Designing a minibinder against a phage protein

A glutamate stood out on one helix of this phage protein, a charged residue flanked by isoleucine, methionine and phenylalanine. The site extended from there to a patch containing two tryptophans.

Target sequence: MNQLLPQEVVDQIMREEQHFAAAPQAFFEVWKRGVEIAGPQWFGDGTREGLNQAKSKWDLRPDMLRANDALGVLSSGERMFLSAMFSFYNAREGGAMLKRCHFQGLSDFDGLDLQRRQVIADLLLNYSGW

Starting minibinder, 94 residues: DLEELMKKIDRAIEIFEELAEEDFDDENSSEFAIFLKKNARRYLKRLRKIKKELEDLKDGEDEQELENAMKRARNILRRAARILIIVELFKASQ

Here is the predicted structure of the unmutated complex.
Amino acid sequence: MNQLLPQEVVDQIMREEQHFAAAPQAFFEVWKRGVEIAGPQWFGDGTREGLNQAKSKWDLRPDMLRANDALGVLSSGERMFLSAMFSFYNAREGGAMLKRCHFQGLSDFDGLDLQRRQVIADLLLNYSGW
Amino acid sequence: DLEELMKKIDRAIEIFEELAEEDFDDENSSEFAIFLKKNARRYLKRLRKIKKELEDLKDGEDEQELENAMKRARNILRRAARILIIVELFKASQ
Repeated sequence: MNQLLPQEVVDQIMREEQHFAAAPQAFFEVWKRGVEIAGPQWFGDGTREGLNQAKSKWDLRPDMLRANDALGVLSSGERMFLSAMFSFYNAREGGAMLKRCHFQGLSDFDGLDLQRRQVIADLLLNYSGW
Repeated sequence: DLEELMKKIDRAIEIFEELAEEDFDDENSSEFAIFLKKNARRYLKRLRKIKKELEDLKDGEDEQELENAMKRARNILRRAARILIIVELFKASQ
């Protein structure tokens, strides 16, 4: 027992599985925070009421058609954050949106404030497929 | 691609059904043995759920939702495979 599965390894395995069991709900809570920051108009039915009543991430799906129109009117930080969020829903289209923001890698998030950085990091930690 | 994924899910379900019924612990089993049994059952439930989701989506028109469900399925299989390895190591140590 101890030689094959030291207690430190056992403890690590248990902590990791607890994280992954909770990750879907944690992702949804972080997603809601992201929608609050980016604006409800890009997600779900596009309304504040829709955000407040959302019961799962599927109630707050990115509206890809509306977002395409928005990239020309948003600030660079707003565009990059919105595009990063969308990439968790549709990697191909979100990646294309990021490329239009001149995003080449994770270090390009250096222009985002702490709040937006925290959302992106927490989405990544809790993502296991949309 | 989807057909191959569904075959892997079916095989994993078969394996985890056997694990969920195995008695590799008793009343005095370690906390870890209890943890492993609990998680084998959890992954069986998740595998069954994602299989049904994929079956419901495969003939539909929502390609994005199917692609998303396939991503979730691959993640579930990866983690299930890890748990299987750990269970085999635990059993070998008994």

The binder's second and third helices met that glutamate, E17, and the third also ran past the target's W58 and W130. All structures and outcomes here came from computation, with nothing measured at the bench. Each variant was compared with the parent sequence, the best design up to that point.

E65→K and N75→R, both in helix 3, gave a poorer predicted binder. Lysine gave up hydrogen bonds to the target's W58 and Y89 and a salt bridge to R61. Arginine spread across target residues Y127 to G129 but lost a hydrogen bond to the S128 backbone.

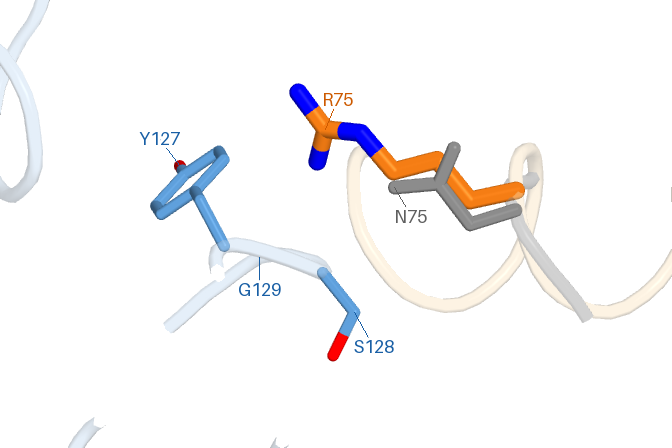
N75→R beside Y127, S128 and G129, with the old side chain gray, the new one orange and target residues blue. Only one of the repeated predictions is pictured each time, with dashes for its possible hydrogen bonds; the description keeps to bonds found in a majority of the models.

Q64→A with R72→W, on the same helix, was predicted to be strongly deleterious. Alanine could not reproduce glutamine's hydrogen bonds to the target's N90 and Y89 backbone. Tryptophan still lay against target W130 but no longer bonded to its backbone, suggesting that bulk was a poor substitute for polar contacts here.

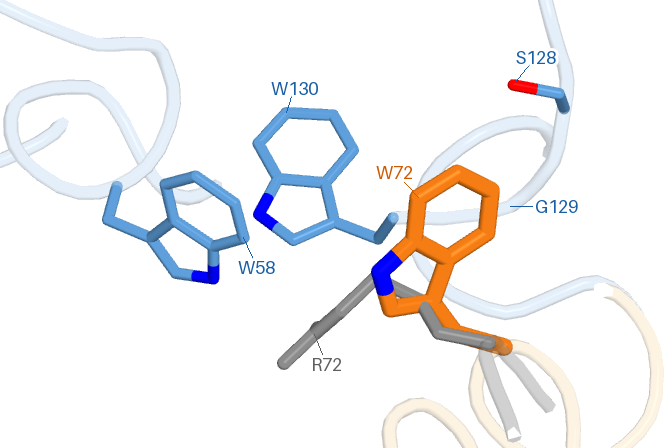
R72→W with target W58, S128, G129 and W130.

In helix 2, F32→L, R42→T, Y43→I and D56→E were together predicted to be neutral. Leucine lost most of phenylalanine's contact with the target's hydrophobic L5, V10, I13 and M14. Positions 42 and 43 lost their bonds to target E17, while 56 stayed off the interface. The binder shifted, bringing its R82 and I85 against target I13, which may have compensated.

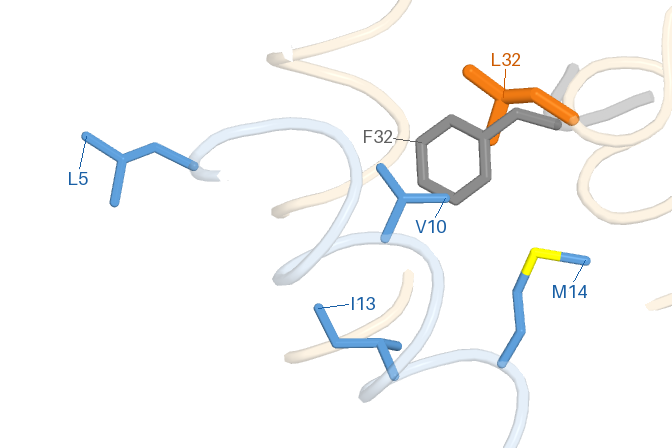
F32→L with target L5, V10, I13 and M14.

A variant spanning both helices, with R42→K, Y43→R, E65→D and R79→H, was a much poorer predicted binder. The new arginine and histidine both bonded to target E17, but positions 42 and 65 disengaged, and binder F35 lost its contact with the glutamate. Supplying E17 with polar partners was apparently not enough.

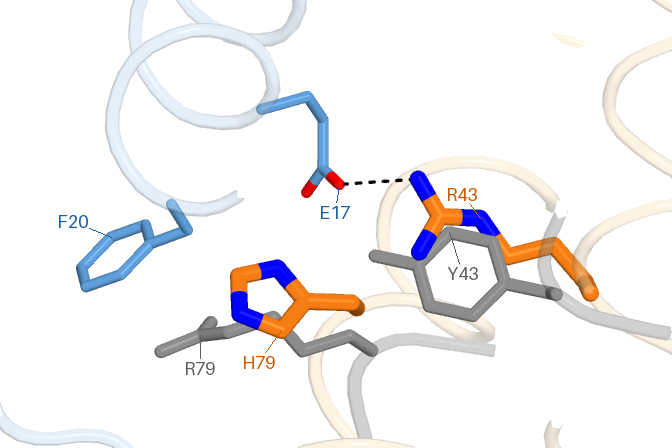
R79→H and Y43→R with target E17 and F20.

Q64→E and the terminal mutation Q94→M were predicted to be highly deleterious, and the binder could not be placed reliably. Only Q64 had been engaging the target. Glutamate lacks glutamine's hydrogen bond donor, so losing the bond to the target's Y89 backbone is a plausible cause.

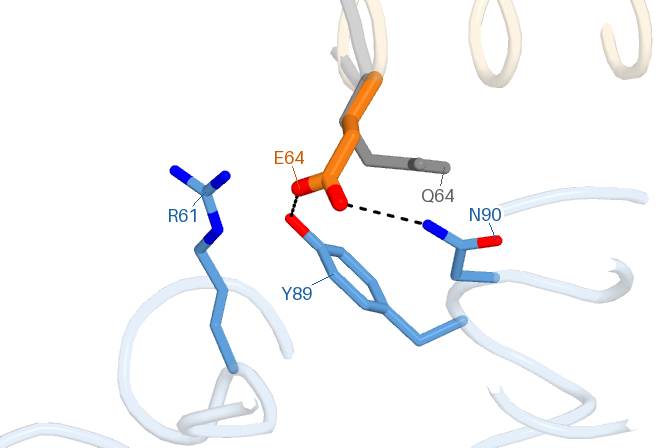
Q64→E with target R61, Y89 and N90.

Pairing K71→F with I86→R in helix 3 produced a far poorer predicted binder, again without a trustworthy complex. K71 had only grazed the target's terminal loop, whereas I86 had rested on target I13. A charge on that hydrophobic surface was probably costly.

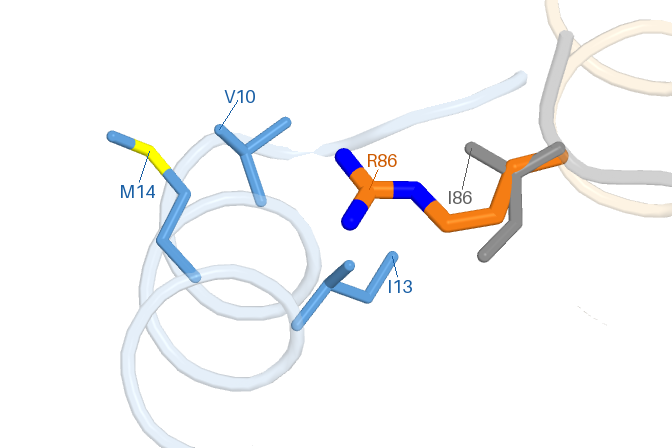
I86→R, laid onto the parent's pose, with target V10, I13 and M14.

For N68→M with R72→M, the prediction was strongly deleterious and the binding mode uncertain. Both original residues had touched target W130, and methionine could not supply R72's hydrogen bond to its backbone.

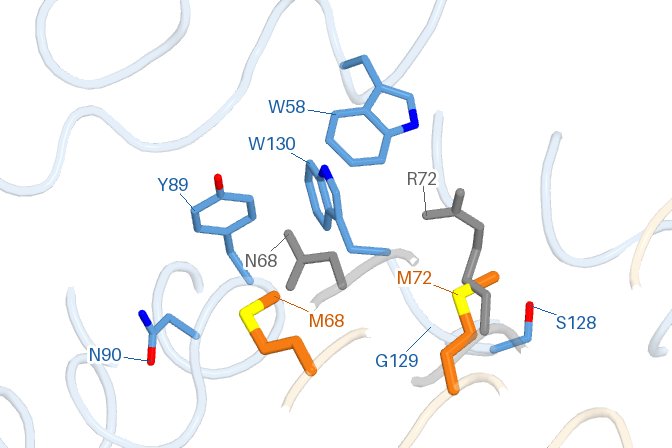
R72→M and N68→M with target W58, Y89, N90 and S128 to W130.

F32→Y and I83→M made a much poorer predicted binder. Tyrosine kept only V10 of the target's hydrophobic patch, perhaps because its hydroxyl suited that surface badly. Methionine still touched target E17, but binder R42 lost its salt bridge there.

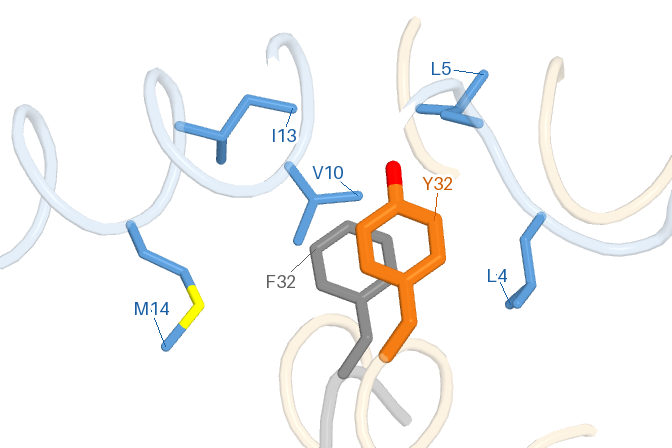
F32→Y with target L4, L5, V10, I13 and M14.

The combination of R42→H, E65→I, N68→K and K71→L was predicted to be very deleterious. It replaced the salt bridge partners of target E17 and R61 and added a charge near W130. With no dependable model of the complex, the cause stayed unclear.

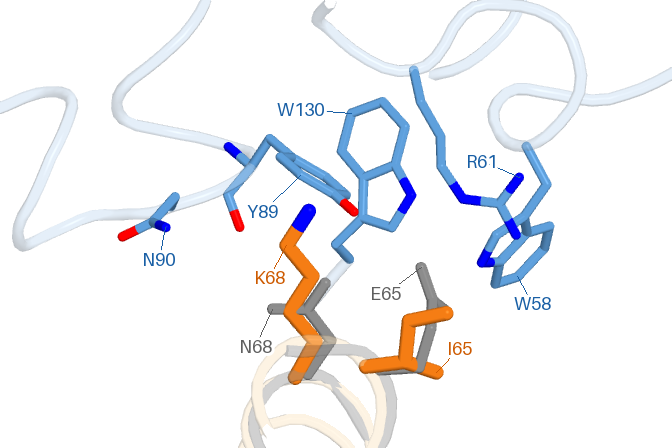
E65→I and N68→K, laid onto the parent's pose, with target W58, R61, Y89, N90 and W130.

F35→W in helix 2, together with E65→R, gave a poorer predicted binder. Tryptophan reached target I13 as well as M14 and E17, but binder E31 and R42 lost their contacts. The new arginine sat near target R61, where like charges may have repelled.

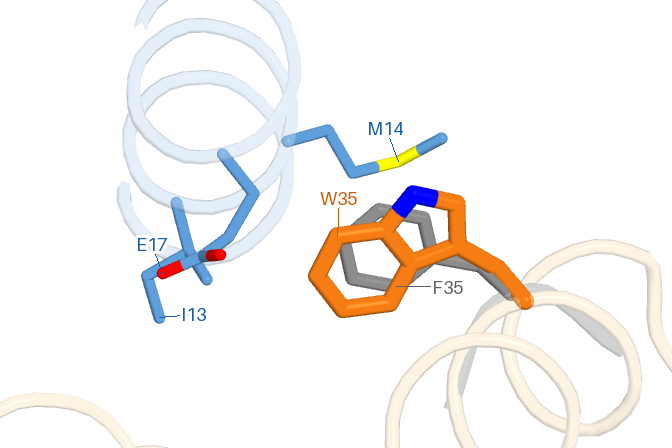
F35→W with target I13, M14 and E17.

E31→L, F32→A, K71→R and N75→M were predicted to be deleterious. Positions 31 and 32 both let go of the target's hydrophobic patch, and position 71 remained peripheral. Methionine lost the hydrogen bond to target S128, although binder R79 formed one with that serine.

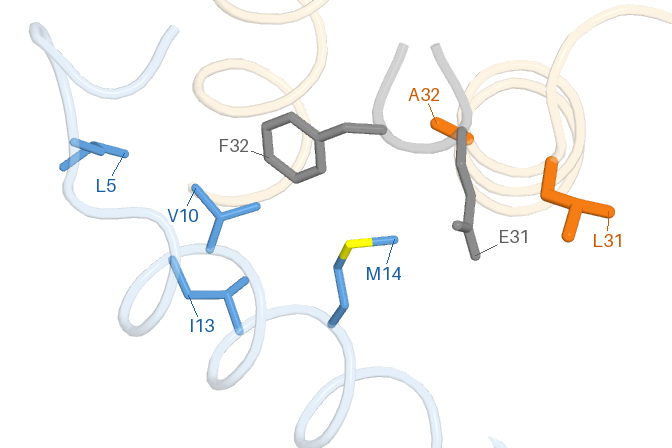
F32→A and E31→L with target L5, V10, I13 and M14.

N39→A in helix 2 and G60→A in a loop yielded a better predicted binder, which replaced the starting design as the parent sequence. N39 had only brushed target E17, and neither alanine made a lasting contact. A salt bridge appeared between binder E67 and target R92, so the benefit may have been indirect.

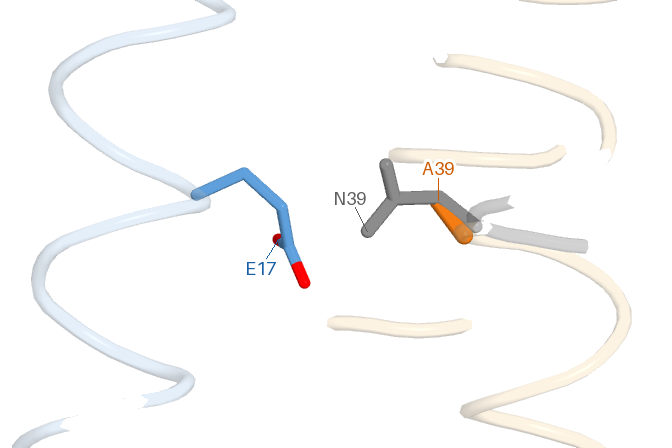
N39→A with target E17.

Y43→I, E65→D, R82→K and I86→L were predicted to be beneficial, and all four entered the parent sequence. Leucine reached target V10 in addition to I13, while lysine kept the salt bridge to target E16 and also lay against it. Positions 43 and 65 gave up their polar bonds, but binder F35, A39 and L89 gained contacts with target Q18, E17 and L4, respectively. A closer fit along the target helix may have outweighed the losses, though no single mutation can take the credit.

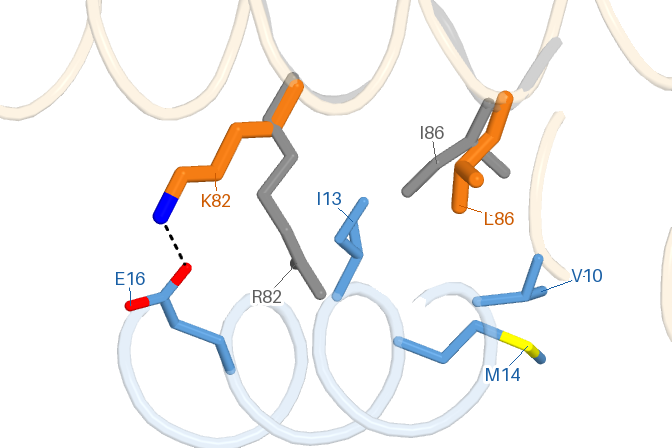
I86→L and R82→K with target V10, I13, M14 and E16, the old binder laid onto the new pose.

R79→N with I83→D, a turn apart in helix 3, gave a far poorer predicted binder that could not be positioned with confidence. In the parent sequence, R79 formed a salt bridge with target E17 and I83 leaned against it. Removing a positive charge and adding a negative one probably repelled the glutamate.

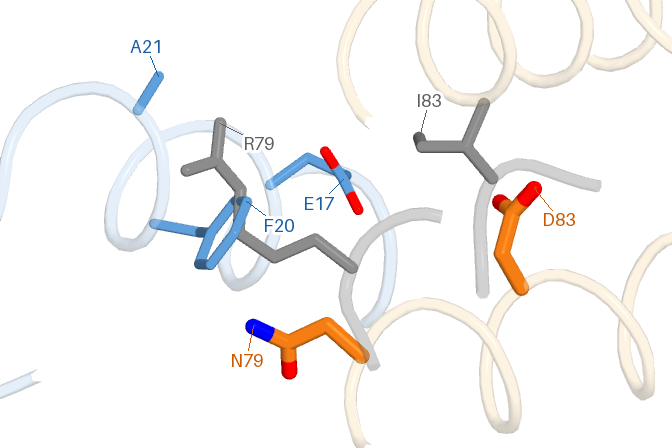
R79→N and I83→D with target E17, F20 and A21.

The predicted effect of F32→L, R42→T, K58→R and E67→K was neutral, so the parent sequence stood. Salt bridges from positions 42 and 67 vanished, leaving K67 near the like charge of target R92. Leucine retained target V10, and position 58 made no contact. Binder K71 and I85 met target Y127 and I13, possibly offsetting the losses.

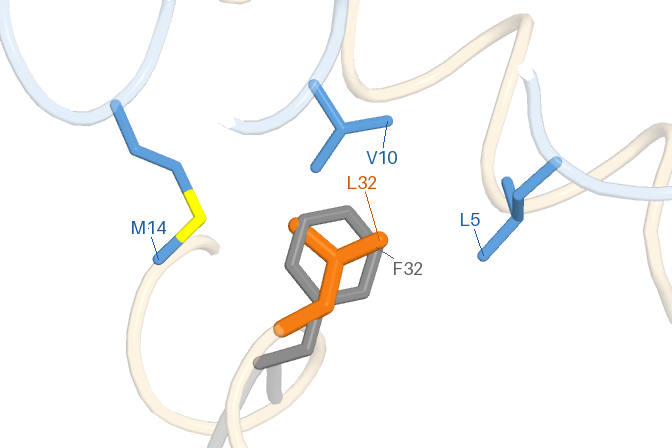
F32→L with target L5, V10 and M14.

I83→V and L86→M were predicted to be strongly deleterious. The shorter valine scarcely reached target E17, and methionine held target I13 but lost V10. Binder A39 and L89 also lost their contacts, suggesting a looser fit.

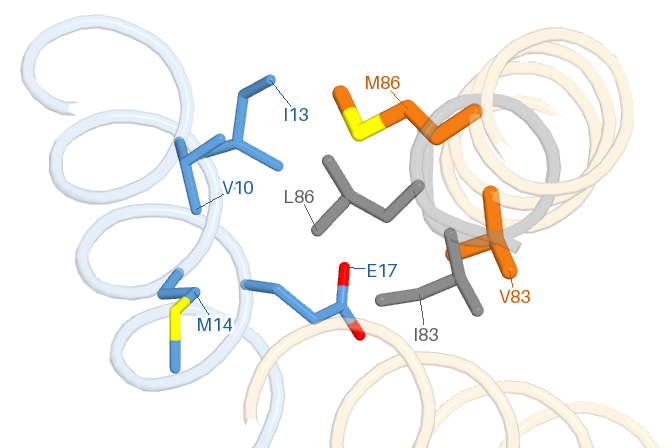
L86→M and I83→V with target V10, I13, M14 and E17.

S29→N with K82→R was predicted to be neutral and was not kept. Loop position 29 stayed clear of the target, and arginine preserved the salt bridge to target E16, so either positive residue seemed to serve.

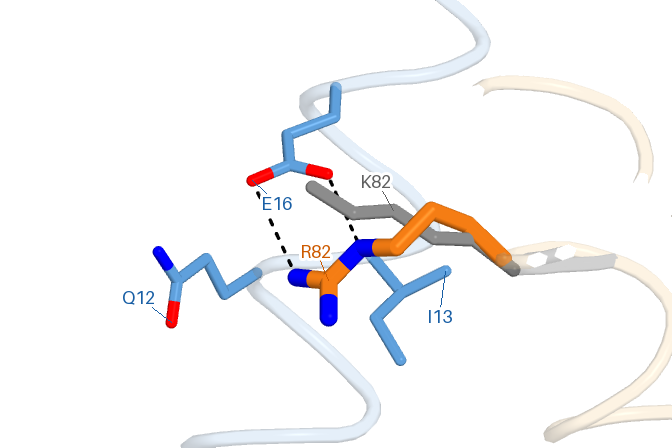
K82→R with target Q12, I13 and E16.

A variant carrying R42→K, E67→S, I83→V and L86→V was a much poorer predicted binder. Both valines still touched the target, but binder F35 and A39 came away from target E17. Salt bridges from positions 42 and 67 also disappeared, although that loss had been tolerated before, so altered packing seems the likelier explanation.

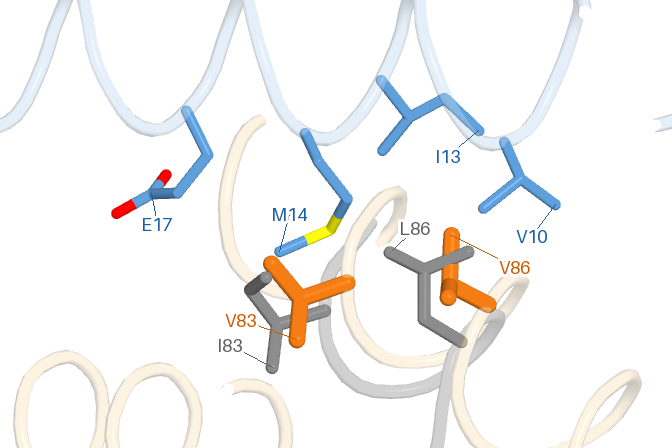
L86→V and I83→V with target V10, I13, M14 and E17.

L19→I, K71→G, I83→V and L89→V were predicted to be highly deleterious. Position 19, in helix 1, lay outside the interface, and V83 still met target E17. However, V89 lost target L4, binder A39 left E17, and binder N68 lost a hydrogen bond to the target's Y89 backbone. Glycine may also have destabilized helix 3.

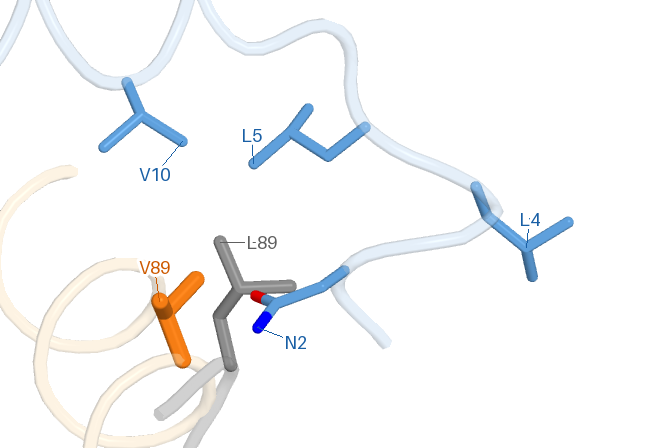
L89→V with target N2, L4, L5 and V10.

The best design overall carried N39→A, Y43→I, G60→A, E65→D, R82→K and I86→L, and was a far better predicted binder than the starting design, with a confidently modelled interface.

Final sequence: DLEELMKKIDRAIEIFEELAEEDFDDENSSEFAIFLKKAARRILKRLRKIKKELEDLKDAEDEQDLENAMKRARNILRRAAKILILVELFKASQ

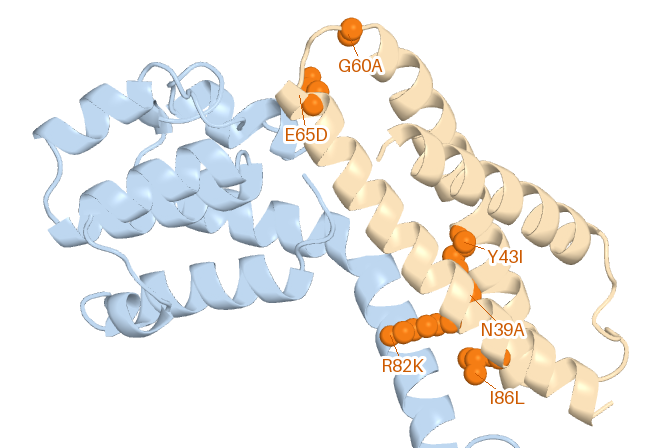
The whole final complex, with the target pale blue, the binder pale orange and side chains that differ from the start as orange spheres.

Along the target's hydrophobic stretch from L4 to M14, the predictions favored nonpolar binder residues: phenylalanine or leucine at 32, phenylalanine at 35, and leucine at 86 and 89. Around target E17 they favored a small residue at 39, arginine at 79 and isoleucine at 83, with a positive charge at 82 for target E16. Every variant that replaced I83 was a much poorer predicted binder, though none changed it alone.

At the other end of the site, the predictions favored the binder's polar Q64, N68 and R72, which formed hydrogen bonds to the target backbone at Y89 and W130. Salt bridges from binder positions 42, 65 and 67 appeared more dispensable. The predictions argued against removing those backbone bonds, placing an acid beside target E17, putting a charge on the hydrophobic patch, or shortening binder positions 83, 86 and 89 to valine.